Scientist: A lone phenylalanine marks this site, in a loop beside an alanine-rich helix of a YCII-related domain-containing protein from Bacteroidota.

The target sequence is: MKKFVVIYHAPAAAMAGMATATEEEKAKGMAAWMAWKAQHDSHILDFGAPLMGGQRLEAGGKWANSANEVSGYSLVQAESAEQLRGMLENHLHLAWAPGCAIEIHEAVPM

The starting 81-residue minibinder is: SKKLAEAIKKILDQIEDPVVKAFLEEVVEALMEGKYAELYSMNFSDEMSEEQREEFIELLKEIIEELEKEEKKEKKKKKNQ

The two are predicted to dock like this:
């Protein structure tokens, strides 16, 4: 199988909305993540975690907040990018809020 | 709420497979207590067969439906304030 990094994106407005989410909304979201995890468990190398506090440094510059809106990651194995795309096509993250997105990158073995 | 807890208990009490029941009880407890770190570390494929995992997923979808009903009630309460 090939190894992939899955990057979840969420705009700042969606992240701010989490602060006002009810306990039931939070539990529903986590339960849906667990259903996805259970469905694809043999493909998941690292379920991942929510990410916050993104910072970026460029040559000659200073550390600044990242504008990439990265909100989480997973490490997944699949036979192909096509198979992985199928596992993610109806992923709950895409329905969480406008502007949410999923990005995949193959980790090339060295 | 008492009605949410009763609905979830009814789902859990009807489970015959003790492995499926134990996993789902652990997930429900962590969800209700907000202990999400425990959920992140769960491994399903080492502990459940594919058939057990499919049953777990279907029951978890039923629990998601109950949580969605409670979510709608909470949104109604916010509108009425």
């Amino acid at each position: 199988m090939k190894k992939f990094v899955v990057i979840y994106h969420a705009p700042a407005a969606a992240m701010a909305g989490m602060a006002t989410a009810t306990e039931e909304e939070k539990a529903k979201g986590m339960a849906a993540w667990m259903a996805w995890k259970a469905q694809h468990d043999s493909h998941i190398l690292d379920f991942g975690a929510p990410l916050m506090g993104g910072q970026r440094l460029e040559a000659g510059g200073k550390w600044a907040n990242s504008a990439n809106e990265v909100s989480g990651y997973s490490l997944v194995q699949a036979e192909s990018a096509e198979q992985l795309r199928g596992m993610l096509e109806n992923h709950l993250h895409l329905a969480w809020a406008p502007g949410c997105a999923i990005e995949i990158h193959e980790a090339v073995p060295m | 709420s008492k009605k949410l807890a009763e609905a979830i208990k009814k789902i859990l009490d009807q489970i015959e497979d003790p492995v499926v029941k134990a996993f789902l009880e652990e997930v429900v407890e962590a969800l209700m207590e907000g202990k999400y770190a425990e959920l992140y570390s769960m491994n399903f494929s080492d502990e459940m067969s594919e058939e057990q995992r499919e049953e777990f997923i279907e029951l978890l979808k039923e629990i998601i439906e109950e949580l969605e009903k409670e979510e709608k009630k909470e949104k109604k309460k916010k509108k009425n304030q």

Colleague: The structures are computed, so every effect on binding is a prediction, not a measurement. That phenylalanine is target F47, which meets binder Y40, while binder helix 4 runs along the target from E24 to Q39.

Scientist: What does S45Y+E70Y do to the binder?

Colleague: It is expected to reduce affinity greatly. The binder's loop residue S45 originally hydrogen-bonds to target D41, and its E70, on helix 4, lies against target E24. No reliable pose emerges, so neither tyrosine's contacts are known.

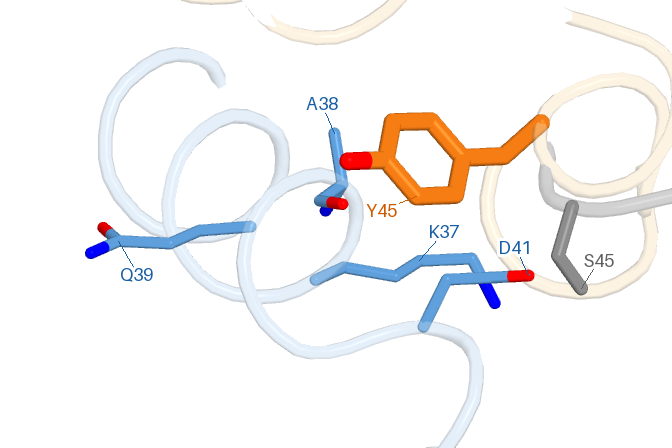
S45Y is overlaid near target K37 and D41, with the old side chain gray, the new one orange and target residues blue. In every panel, a dashed line is a polar contact in that particular model; the text counts only contacts that most of the models share.

Scientist: And Y40H+N43L+F44Y?

Colleague: These substitutions are expected to reduce affinity sharply. Binder Y40, on helix 3, normally nestles among target M30, F47, A49 and P50. In the binder's loop, N43 grazes target D41 and F44 covers target K37, A38 and D41. The variant cannot be placed confidently, leaving the cause open.

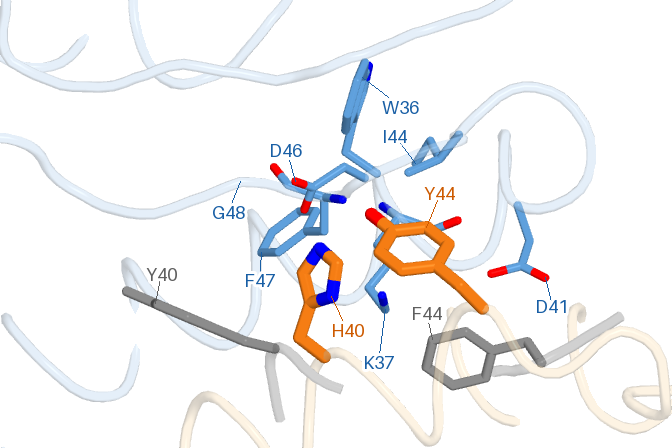
F44Y and Y40H are overlaid near target K37, D41 and F47.

Scientist: How does M42I+L67F+E71I fare?

Colleague: It is expected to reduce affinity substantially. Binder E71's salt bridge to target K28 disappears, and the binder repositions: its residue 42 backbone bonds to target K28 instead of K37, while F67 and I71 land near target A38.

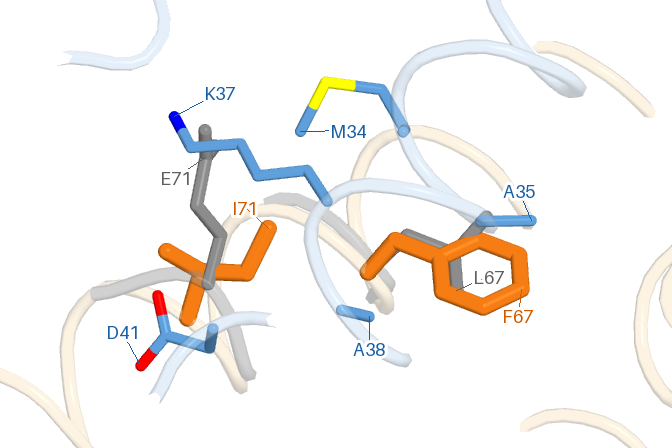
L67F and E71I appear with target M34, K37 and A38.

Scientist: What about L39M+R53Y+K75R?

Colleague: This design is expected to reduce affinity steeply. Binder position 39 leaves target M30 and M34 for K28, position 53 moves from target A38 to E24, and position 75 pairs with target D41 instead of E25. Helix 4 appears to lie the other way round.

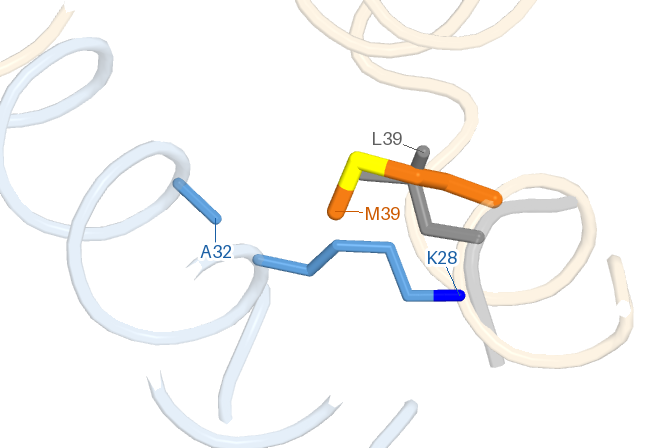
L39M is shown with target K28 and A32.

Scientist: And Y36M+I57V+E74L?

Colleague: Together they are expected to reduce affinity greatly. Binder positions 36 and 57 keep their partners, and L74 rests on target E24. The binder's loop loosens at target D41, losing F44's backbone hydrogen bond and S45's packing, but these modest changes hardly explain so large a drop.

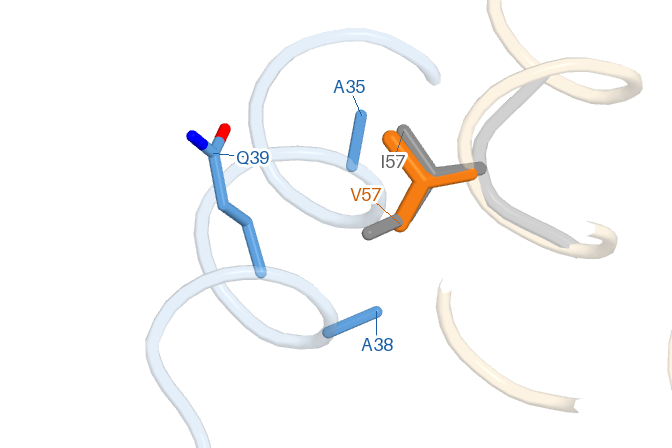
I57V sits beside target A35, A38 and Q39.

Scientist: What comes of E70H+E71M+E74R?

Colleague: It is expected to enhance affinity and replaces the start as the incumbent, the design to build on. Binder E70 and E71, on helix 4, originally sit near the like charges of target E24 and E25. Now H70 hydrogen-bonds to target E24, R74 forms a salt bridge with it, and M71 lies across target E24, E25 and K28. Binder E68 takes over the salt bridge to target K28. Trading repulsion for attraction plausibly helps, though no single substitution can be credited.

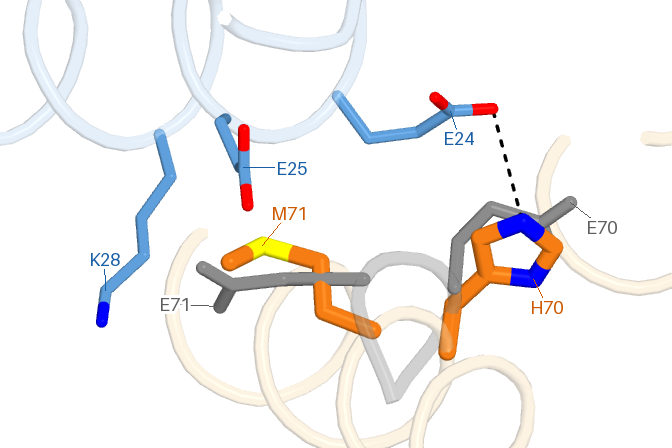
E71M and E70H appear with target E24, E25 and K28.

Scientist: From there, what does M42G+F44L+I64M do?

Colleague: It is expected to reduce affinity sharply. In a changed pose, the binder's loop lets go of target K37 and D41, and its M64 meets target M30 and A31, leaving K28 and A32. A flexible glycine and a missing aromatic ring may leave the loop poorly anchored.

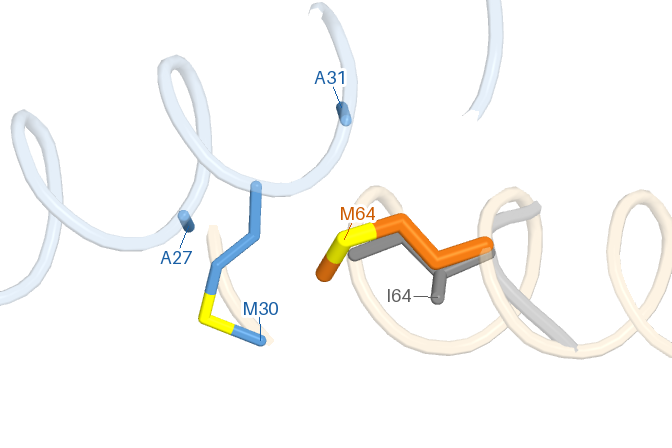
I64M is shown with target A27, M30 and A31.

Scientist: And L31A+L39E?

Colleague: The pair is expected to reduce affinity. Shortening binder L31, on helix 2, loses its contact with target A31, and binder E39 abandons the target methionines, M30 and M34, that leucine covers. A carboxylate probably suits that greasy patch poorly. Binder Y36 and Y40 also lose contacts.

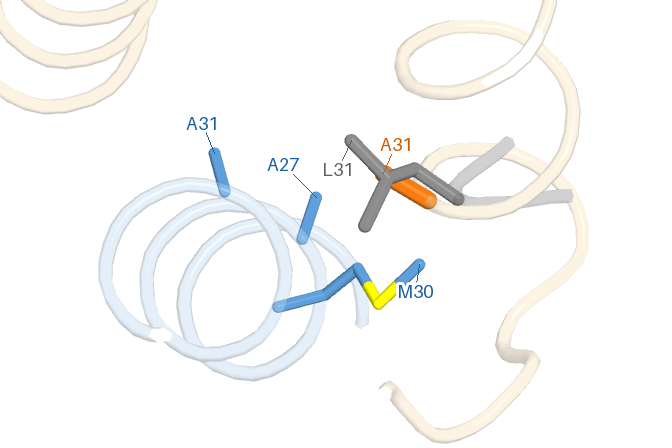
L31A lies by target A27, M30 and A31.

Scientist: How about L60M+L67N?

Colleague: That is expected to reduce affinity greatly. These helix 4 positions roughly swap partners: 60 goes from target A31, M34 and A35 to A27 and K28, while 67 moves to target M34. The leucines may help set the helix's orientation.

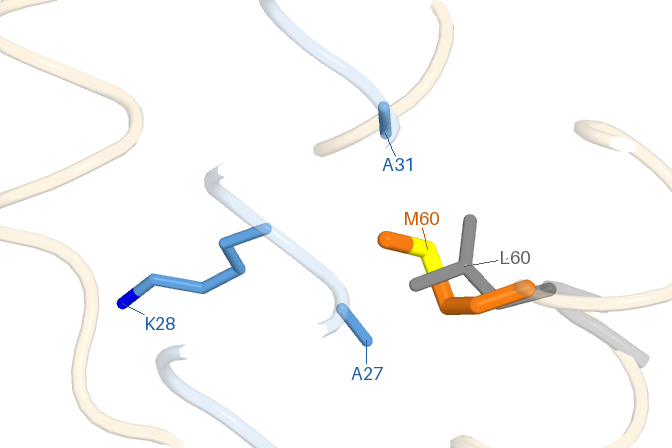
L60M appears with target A27, K28 and A31.

Scientist: What about Y36R+L60S?

Colleague: They are expected to reduce affinity severely. Binder Y36 otherwise leans on target K26 and M30 and hydrogen-bonds to the A27 backbone, while binder L60 covers the target helix's middle. No dependable pose results, perhaps because both replacements are too polar.

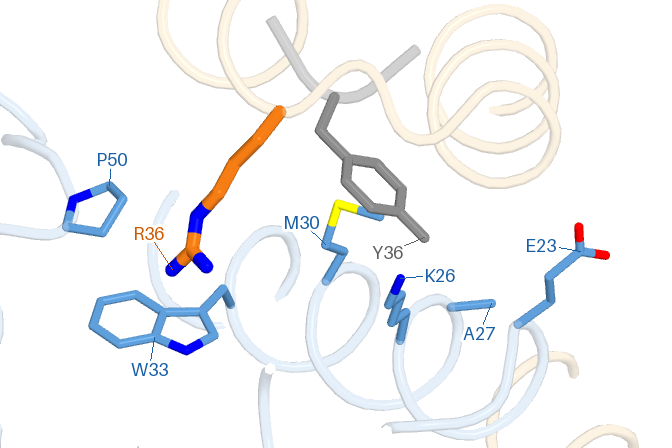
Y36R is shown with target K26, A27 and M30.

Scientist: And L31F+F56G?

Colleague: This pair is expected to reduce affinity substantially. In the incumbent, L31 touches target M30 and A31, and F56 covers target A38. The variant's placement is uncertain; glycine removes a ring and could weaken helix 4, but its effect is not isolated.

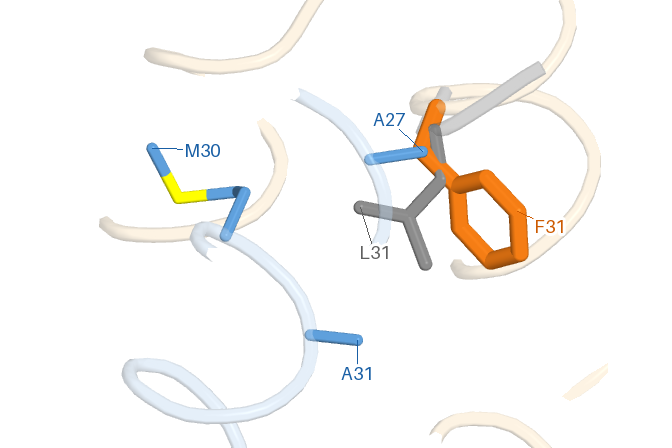
L31F is overlaid near target A27, M30 and A31.

Scientist: What happens with Y36F+L39F?

Colleague: It is expected to reduce affinity greatly. The binder slides, its F36 reaching target A35, W36, Q39 and N90, and its F39 leaving the methionines for target K28, A31 and A32. Binder Y40 loses part of its hold. The missing hydroxyl, the added bulk or both could be responsible.

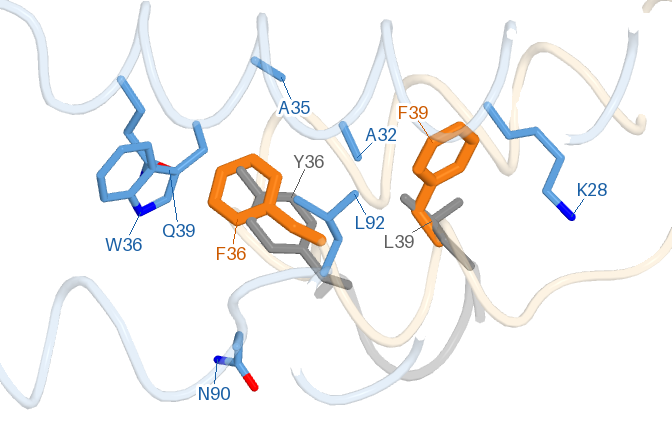
Y36F and L39F appear with target K28, A32, W36 and N90.

Scientist: And L67F+E68W?

Colleague: These are expected to reduce affinity steeply. Binder E68's salt bridge to target K28 goes, and both rings settle at target M34 in another pose. Both designs containing L67F relocate, suggesting that the ring prefers this nonpolar patch, although other substitutions accompany it.

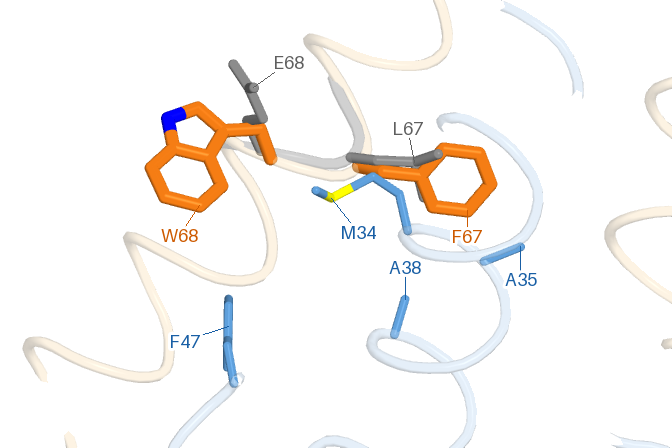
L67F and E68W are shown with target M34, A35 and A38.

Scientist: How does R53I+K75R compare?

Colleague: It is expected to reduce affinity sharply. Isoleucine cannot replace binder R53's side-chain hydrogen bond to the target A38 backbone. Binder K75 only skims target E25, whereas R75 again pairs with target D41 in a rearranged complex. Either substitution might drive the move.

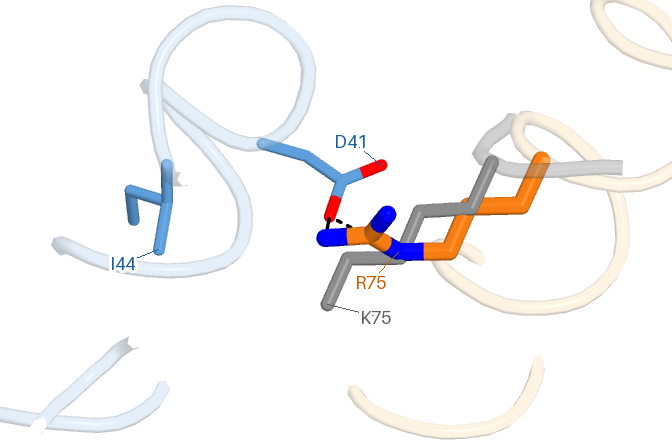
K75R appears with target D41 and I44.

Scientist: What about E54N+I57A?

Colleague: The pair is expected to enhance affinity and joins the incumbent. On helix 4, N54 brushes target Q39 where glutamate has no stable partner, and A57 rests on target A35, where isoleucine meets A38 and Q39. A smaller side chain may let the helices fit better, but binder Y40 and H70 lose hydrogen bonds, so the contacts do not clearly explain the gain.

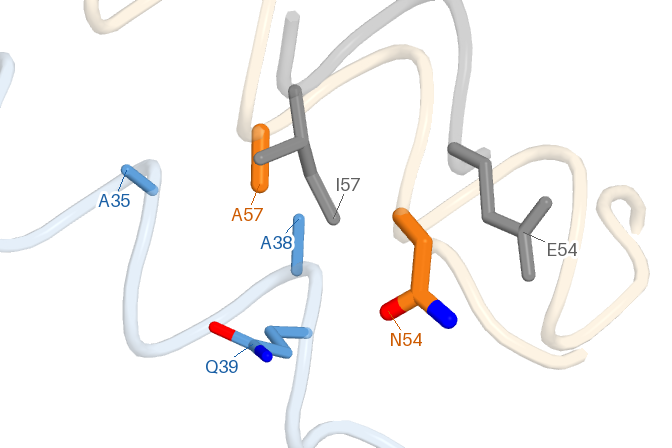
I57A and E54N sit by target A35, A38 and Q39.

Scientist: And L31F+Y40H?

Colleague: This design is expected to reduce affinity greatly. Binder F31 adds contact with target A27. Binder H40 keeps target F47 and bonds to the G48 backbone, but gives up M30, A49 and P50. Binder Y36 also loses its hydrogen bond. The new contacts apparently fail to compensate.

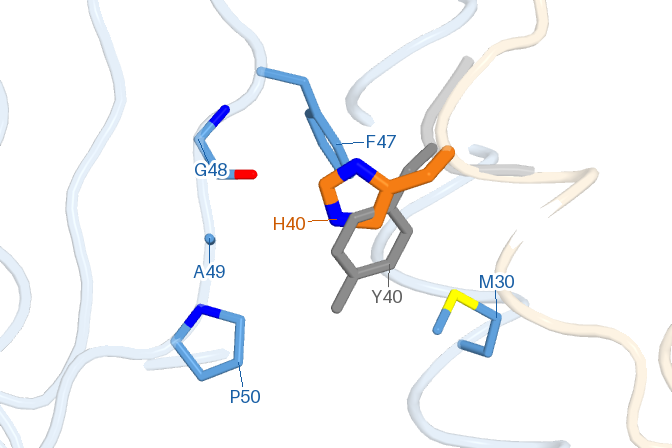
Y40H is shown with target M30, F47, G48 and P50.

Scientist: What does Y40F+R53Q do?

Colleague: It is expected to reduce affinity. Binder F40 retains target M30, F47 and P50 but misses A49, while the shorter Q53 makes no bond to the target A38 backbone. Binder Y36's bond to target A27 also goes. Any of these losses could contribute.

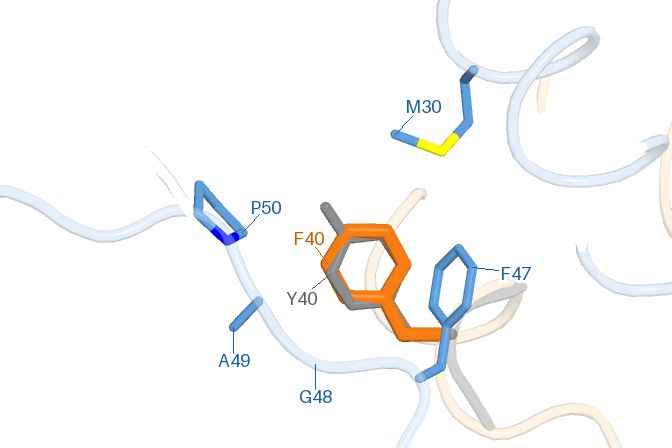
Y40F appears with target M30, F47, A49 and P50.

Scientist: Which design comes out best overall?

Colleague: The one carrying E54N+I57A+E70H+E71M+E74R, which has a confidently modelled interface and is expected to enhance affinity over the start.

Its sequence is: SKKLAEAIKKILDQIEDPVVKAFLEEVVEALMEGKYAELYSMNFSDEMSEEQRNEFAELLKEIIEELEKHMKKRKKKKKNQ

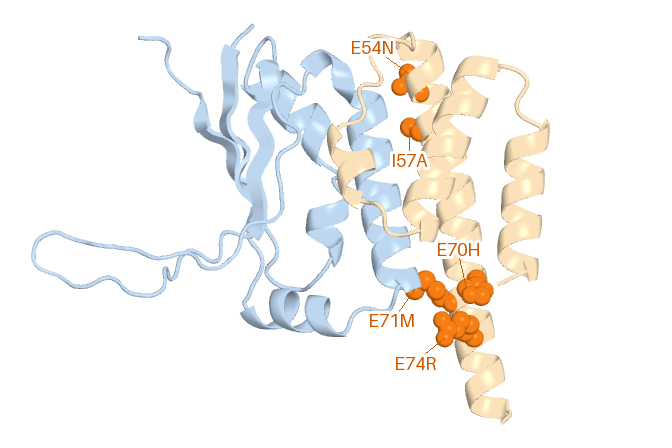
The whole final complex shows the target in pale blue and the binder in pale orange, with side chains that differ from the start as orange spheres.

Scientist: So what does this target want from a binder?

Colleague: The predictions favor a nonpolar center, with binder L31, L39, L60 and I64 over the target's methionines and alanines, flanked by tyrosines at 36 and 40. They favor keeping binder F44 and S45 at target D41, R53 and F56 at target A38, and L67 and E68 at target K28. Opposite target E24 and E25, they prefer neutral or positive side chains at 70, 71 and 74, as in the histidine, methionine and arginine combination; near target A35 and Q39, a small residue at 57 with a neutral one at 54. Because the substitutions come in groups, these preferences are inferences. They argue against acids facing the target's glutamates, polar residues in the center, and bulky rings replacing the interface leucines.